The binder covers a patch of strands and loops on the archaeal large ribosomal subunit protein uL24. It is a surface rich in lysine, with an exposed strand edge and several hydrophobic side chains.

The target's sequence: MSSSKKPGKQRKARMLASLKDRANFAKAHASKELRKELKRRSIALRKGDSVKVLRGFHKKFSGKVSGIDRKKSRVFIEGLKLKKSDGTEKPLGMEASTLLVTDVDRSDERRFKALKGK

The starting design, a 72-residue minibinder: GYYEEEMIMEFARYGGEVEYEGKPMNFEEYLDYMVEEEPELARRVLRRLLEYARRNMPEKVPIIERHLAKVQ

The binder's first strand pairs with the target's Lys81 and Lys83. Its three helices gather around the target's loop from Arg55 to Lys59, and the first also runs along the stretch from Lys90 to Met94. All structures and effects on binding described here are computed, with no measurement behind them. We compare each mutant with the baseline, the best design so far.

## Mutant 1: Gly16Ala and Glu17Arg

Swapping the binder's Gly16 for alanine and Glu17 for arginine is expected to reduce affinity sharply. In the baseline, both use their backbones: Gly16 hydrogen-bonds to the target's Ser85, and Glu17 pairs with its Lys83. The mutant cannot be placed reliably on the target, so we cannot say which contact suffers.

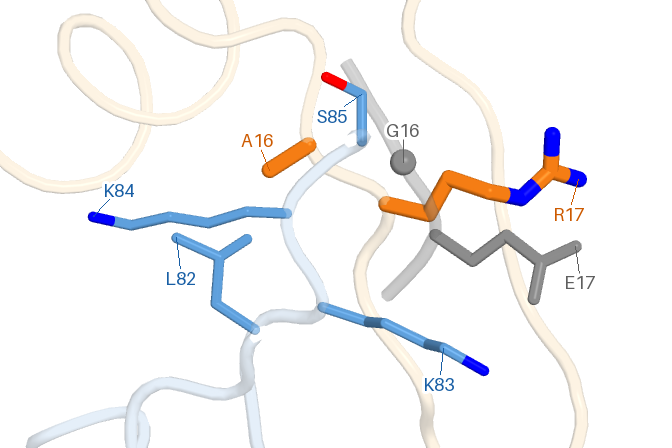
Gly16Ala and Glu17Arg near target residues Leu82 to Ser85, with old side chains in gray, new ones in orange and the target's residues in blue. Dashes in these pictures mark polar contacts in a single prediction; a bond that most other predictions lack is treated as absent in the text.

## Mutant 2: Gly16Ile and Glu17Gln

With Gly16Ile and Glu17Gln, predicted affinity again falls steeply, and no dependable binding arrangement emerges. Glycine allows backbone angles that other residues resist, which may matter in this loop just before the strand. But both mutants also remove Glu17, so either position could be responsible.

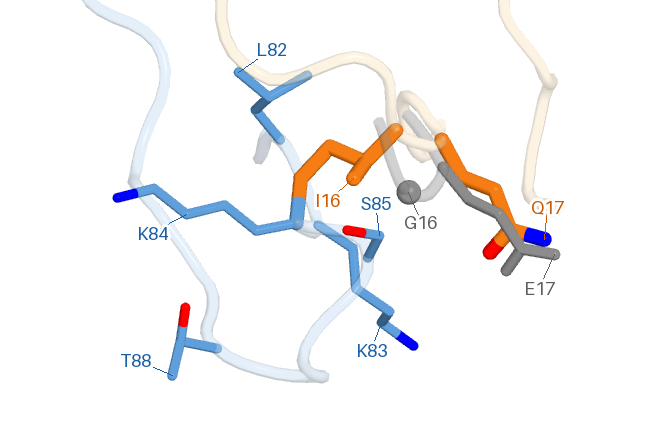
Gly16Ile and Glu17Gln beside the target's Lys83, Ser85 and Thr88.

## Mutant 3: Glu4Asp and Tyr33Pro

The pair Glu4Asp and Tyr33Pro is predicted to be severely damaging. The binder's Glu4 and Tyr33 both lean on the target's Phe57, and Tyr33 hydrogen-bonds to its backbone. The mutant's placement is uncertain. Proline cannot offer that bond and tends to break helices, making it a plausible culprit, though the shorter aspartate may contribute.

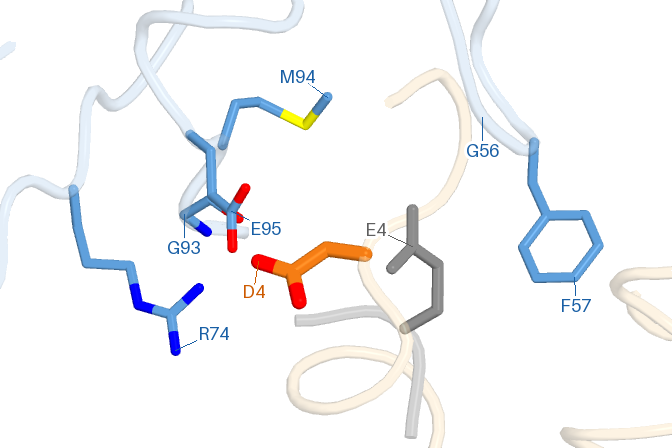
Glu4Asp, with the mutant laid onto the earlier design's pose, near the target's Gly56, Phe57 and Arg74.

## Mutant 4: Glu10Gln

On its own, Glu10Gln is predicted to be tolerated, with little change in affinity. Glutamine gives up the salt bridge to the target's Lys90 but still rests against that lysine, while the binder's Tyr3 picks up the target's Glu95. The charge seems dispensable here. With no clear gain, the baseline stays.

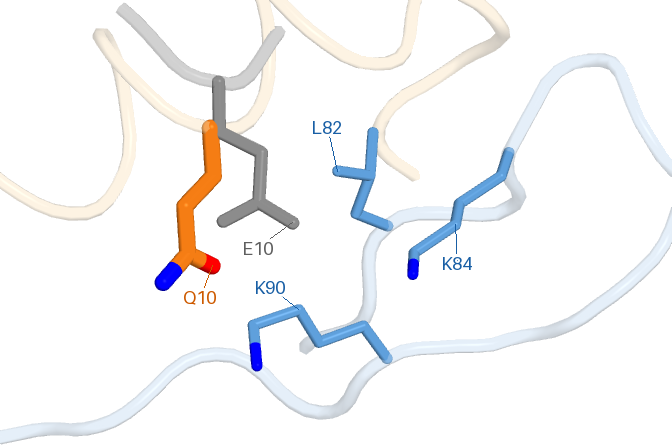
Glu10Gln with the target's Leu82, Lys84 and Lys90.

## Mutant 5: Glu6Lys and Met34His

Together, Glu6Lys and Met34His are expected to hurt badly, and the complex becomes too uncertain to read. The first swap puts a positive charge where a salt bridge reached the target's Arg74. The second brings a polar ring to where methionine touched the target's Phe57. Either could be unwelcome.

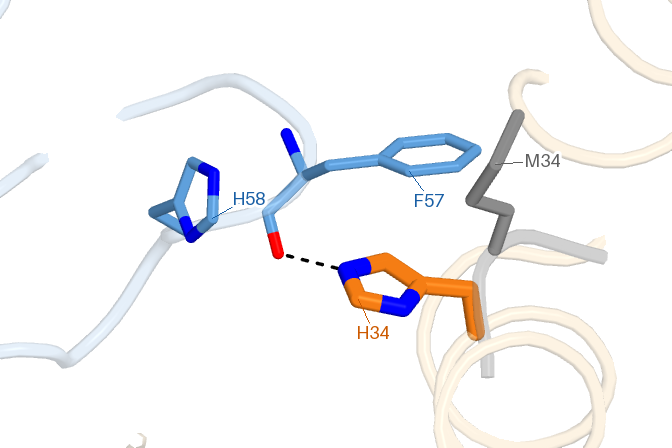
Met34His next to the target's Phe57 and His58.

## Mutant 6: Tyr20Met and Met34Ala

Combining Tyr20Met with Met34Ala is expected to enhance affinity. On the binder's first strand, Met20 keeps the tyrosine's contacts with the target's His58 and Phe61 and also reaches Leu80. In helix 2, Ala34 still touches the target's Phe57, which now meets the binder's Tyr30 and Ala42 too. Perhaps the flexible methionine fits better, or the small alanine lets the ring settle in. We cannot divide the credit, and both swaps enter the baseline.

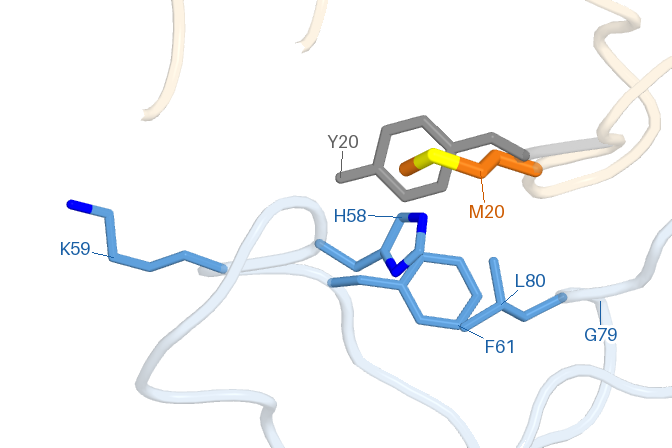
Tyr20Met among the target's His58, Phe61 and Leu80.

## Mutant 7: Gly16Phe

Predicted affinity falls with Gly16Phe. The new ring spreads over the target's Leu82, Lys83, Lys84, Thr88 and Lys90, yet the backbone hydrogen bond to Ser85 disappears. The binder's Tyr14 also loses its own bond to Ser85 and its contact with Lys84. This lone swap suggests that the glycine loop's fit is worth more than added surface.

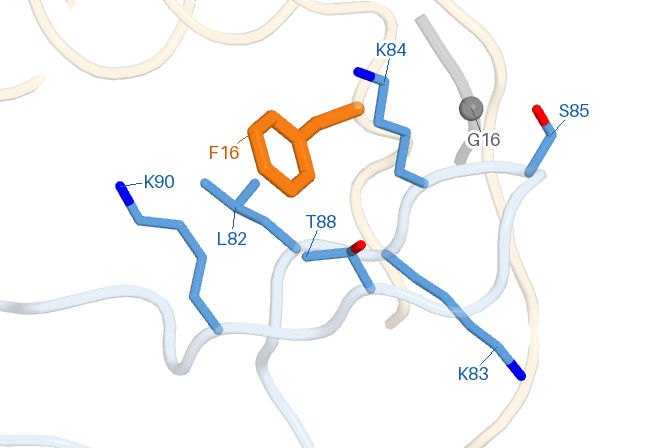
Gly16Phe with the target's Leu82 to Ser85, Thr88 and Lys90.

## Mutant 8: Glu17Ile and Met20Leu

Glu17Ile with Met20Leu is predicted to be damaging. Ile17 preserves the backbone pairing with the target's Lys83 and lies against that residue, and the binder's Val18 gains the target's Leu82. Leu20, however, keeps only Phe61, letting go of His58 and Leu80. Leucine's shorter, branched shape may be the trouble, although losing an acid beside a lysine could also count.

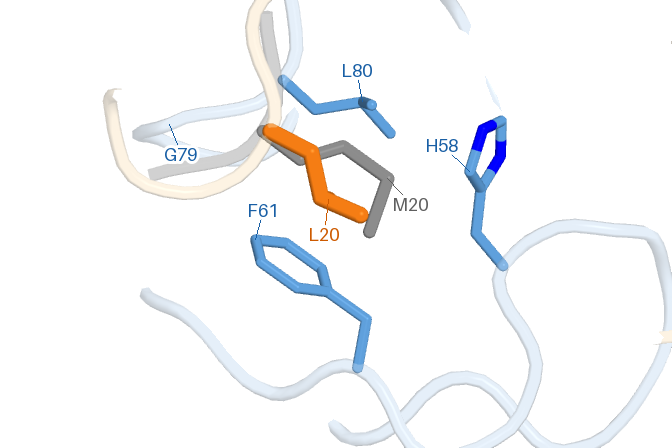
Met20Leu facing the target's His58, Phe61 and Leu80.

## Mutant 9: Ala34Asp

The single swap Ala34Asp is expected to reduce affinity drastically, and it leaves no trustworthy model of the complex. Alanine sits against the target's Phe57. An aspartate there would probably have to shed water beside an aromatic ring, with no positive partner to compensate.

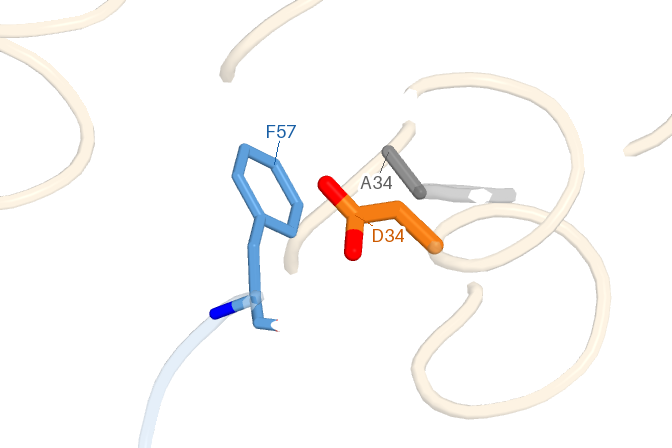
Ala34Asp, with the mutant laid onto the earlier design's pose, beside the target's Phe57.

## Mutant 10: Tyr30Arg and Ala34Gly

We next pair Tyr30Arg with Ala34Gly, and predicted affinity drops a long way. Arg30 retains a hydrogen bond to the target's His58 but loses the tyrosine's snug contact with it and with Phe57. Gly34 only grazes Phe57. Helix 1 changes partners as well, with the binder's Met7 leaving Leu92 for Phe57. Together, the swaps seem to dismantle the nonpolar wall around that ring.

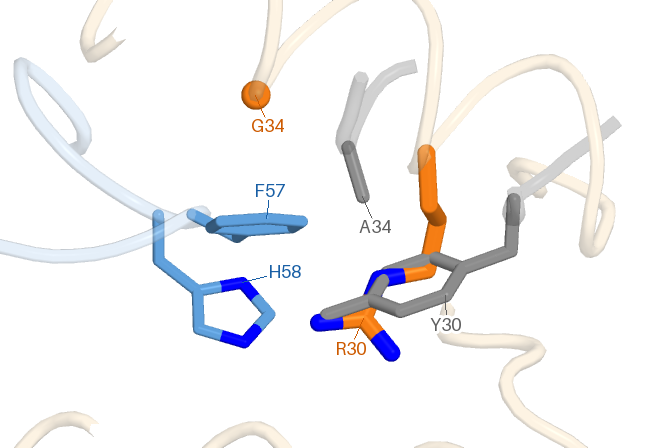
Tyr30Arg and Ala34Gly by the target's Phe57 and His58.

## Mutant 11: Glu4Arg and Glu10Gln

Glu4Arg and Glu10Gln together are expected to hurt greatly. The baseline's glutamates touch the target's Phe57 and Lys90, respectively, but the mutant finds no convincing position. Since Glu10Gln was tolerated on the earlier baseline, suspicion falls on Arg4, which brings positive charge toward an already basic surface.

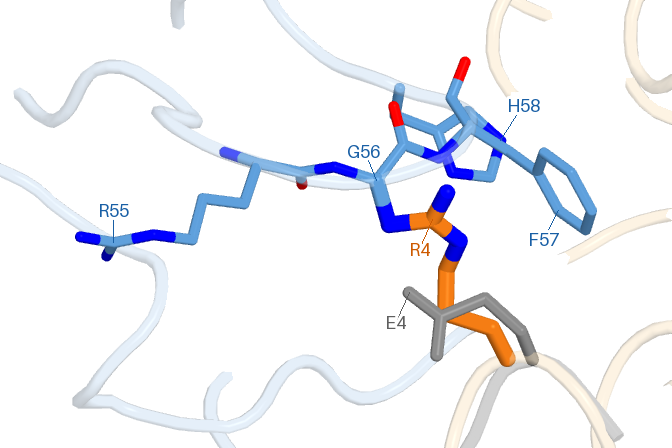
Glu4Arg near the target's loop from Arg55 to His58.

## Mutant 12: Glu37Met

Glu37Met is predicted to be advantageous. At the end of helix 2, the glutamate hardly reaches the target's Lys59, whereas methionine lies along it and forms a backbone hydrogen bond to it. The binder's Glu38 also nestles against Lys59, and Glu10 gains a salt bridge to the target's Lys84. Lysine has a long hydrocarbon stem, which likely suits a nonpolar neighbor. Met37 joins the baseline.

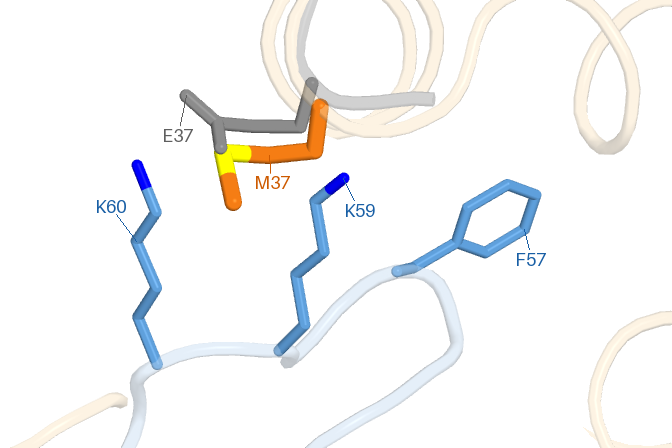
Glu37Met with the target's Phe57, Lys59 and Lys60.

## Mutant 13: Met20Ile and Ala42Arg

A large loss of affinity is predicted for Met20Ile with Ala42Arg, and the binder's position is left in doubt. Isoleucine may lack the reach that lets Met20 span the target's His58, Phe61 and Leu80. In helix 3, arginine puts bulk and charge where alanine touches the target's Phe57. We cannot separate the two effects.

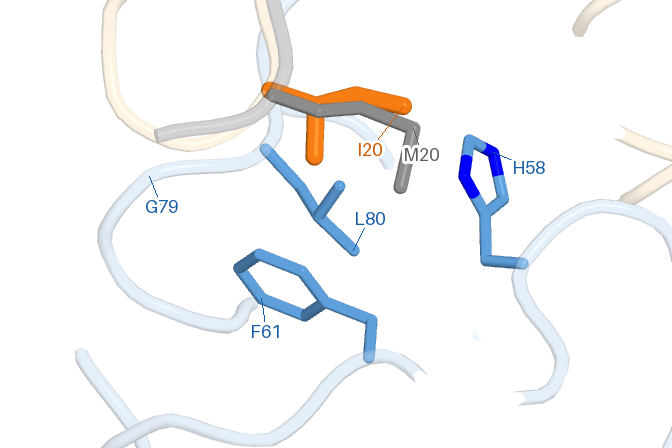
Met20Ile near the target's His58, Phe61 and Leu80.

## Mutant 14: Glu17Gly

Glu17Gly alone is expected to reduce affinity severely. The backbone pairing with the target's Lys83 survives, and the losses appear in helix 1, where Tyr3 leaves the target's Gly93 and Glu4 leaves Phe57. Local contacts do not explain so large an effect. Glycine may loosen the strand, and the missing negative charge may matter too.

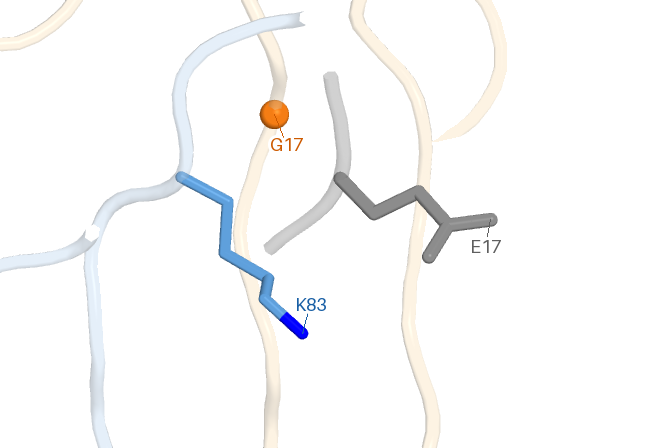
Glu17Gly opposite the target's Lys83.

## Mutant 15: Tyr3Gln and Met7Asn

When Tyr3Gln and Met7Asn go into helix 1, predicted affinity rises. Gln3 keeps contact with the target's Gly93 and Met94 and adds Arg74 and Glu95. Asn7 stays against Leu92 and takes over the hydrogen bond to the Gly93 backbone that Tyr3 used to make. Amides plausibly suit this exposed backbone, though neither swap is tested alone.

Elsewhere, the binder's Met37 gains the target's Phe57 as Tyr30 loses it, and the salt bridges from Glu6 to Arg74 and Glu10 to Lys84 vanish. We carry both swaps forward.

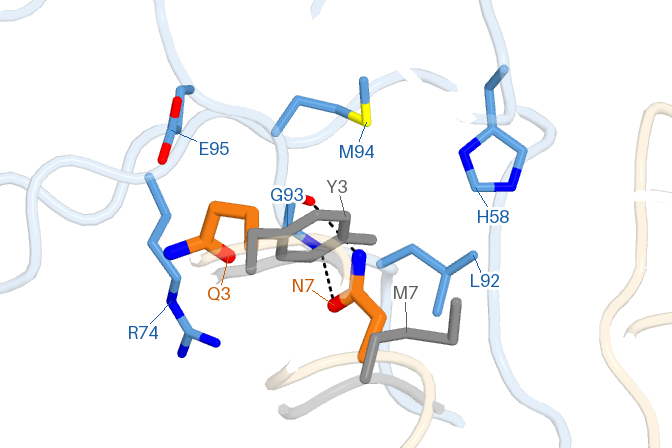
Tyr3Gln and Met7Asn along the target's Arg74 and Leu92 to Glu95.

## Mutant 16: Met37Tyr and Glu38Gly

Met37Tyr plus Glu38Gly is predicted to be highly damaging. Tyr37 abandons the target's Phe57 and Lys59 for Lys60. Gly38 forfeits the salt bridge to Lys59 and merely brushes Gly56 and Phe57, while the binder's Tyr33 loses its hydrogen bond to the Phe57 backbone. Much of the grip on this loop is gone, which probably explains the result.

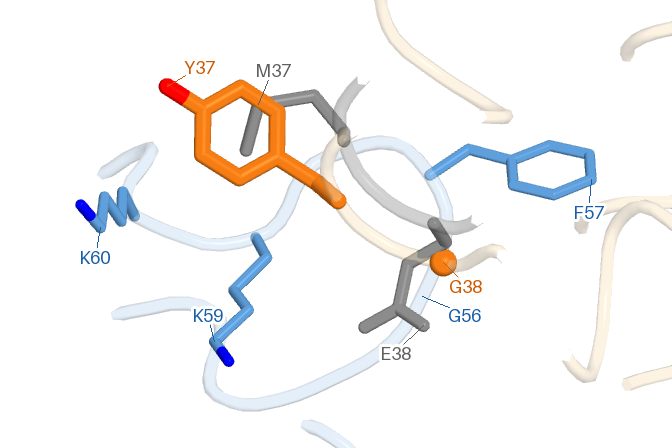
Met37Tyr and Glu38Gly with the target's Gly56, Phe57, Lys59 and Lys60.

## Mutant 17: Glu4Ile and Glu38Asn

The combination of Glu4Ile and Glu38Asn is expected to hurt. Ile4 still touches the target's Phe57, as does Asn38, but the shorter, neutral asparagine loses Gly56 and the salt bridge to Lys59. The binder's Met37 also slips off Phe57 and Lys59. This suggests that Glu38 helps hold the corner together, though the swap at position 4 may share the blame.

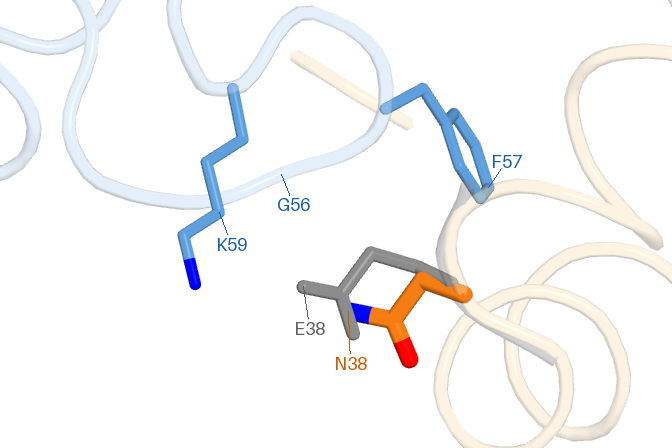
Glu38Asn beside the target's Gly56, Phe57 and Lys59.

## Mutant 18: Glu4Phe

With Glu4Phe alone, predicted affinity falls. The ring touches the target's Gly56 as well as Phe57, the binder's Tyr33 settles against Phe57, and Glu6 regains its salt bridge to Arg74. These gains do not explain the outcome. Glutamate may be valuable for its charge near a basic loop, although the earlier aspartate, tested only alongside a proline, cannot settle that.

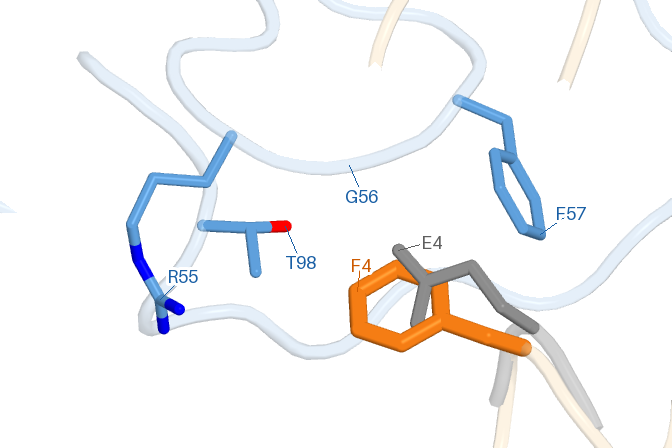
Glu4Phe near the target's Arg55, Gly56, Phe57 and Thr98.

## Mutant 19: Ala34Thr

Ala34Thr is expected to leave affinity about the same. Threonine maintains the contact with the target's Phe57, and the binder's Tyr33 now lies against that ring too. The site apparently has room for a slightly larger, uncharged side chain. The baseline keeps alanine.

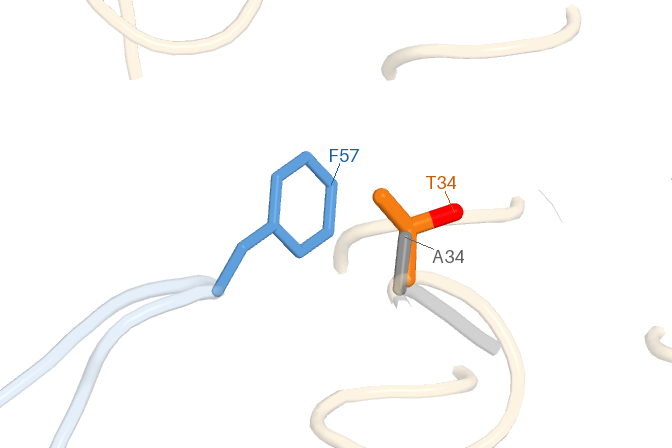
Ala34Thr against the target's Phe57.

## What this surface asks of a binder

The best design overall is mutant 15, which carries Tyr3Gln, Met7Asn, Tyr20Met, Met34Ala and Glu37Met. Its interface is modelled with confidence, and its predicted binding is far better than that of the starting design.

Its sequence: GYQEEENIMEFARYGGEVEMEGKPMNFEEYLDYAVEMEPELARRVLRRLLEYARRNMPEKVPIIERHLAKVQ

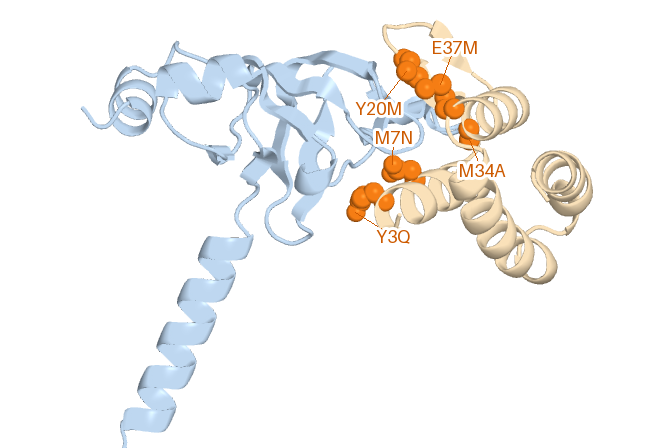
The whole final complex, with the target in pale blue, the binder in pale orange and side chains that differ from the start as orange spheres.

The predictions favor a close enclosure around the target's Phe57, supplied by the binder's Glu4, Ala34, Met37, Glu38, Leu41, Ala42 and Val45, with Tyr33 bonding to its backbone. Position 34 does best with a small, uncharged side chain such as alanine or threonine. Next door, the target's Lys59 is well served by nonpolar Met37 and acidic Glu38, and its His58 by Tyr30.

Along the strand edge, the models favor backbone pairing from the binder's Glu17 and Glu19 to the target's Lys83 and Lys81, with Gly16 and Tyr14 bonding to Ser85. Flexible Met20 spans the target's His58, Phe61 and Leu80. In helix 1, the amides Gln3 and Asn7 are favored as a pair against the target's Leu92 to Glu95, while position 10 can do without its charge.

The clearest things to avoid, by these predictions, are aspartate at binder position 34, glycine at 17 and phenylalanine at 4 or 16. Branched residues at 20, arginine at 4, 30 or 42, proline at 33 and removal of Glu38 also look risky, though each appears only alongside another swap. Extra contacts alone do not ensure higher predicted affinity, especially when they cost a backbone hydrogen bond.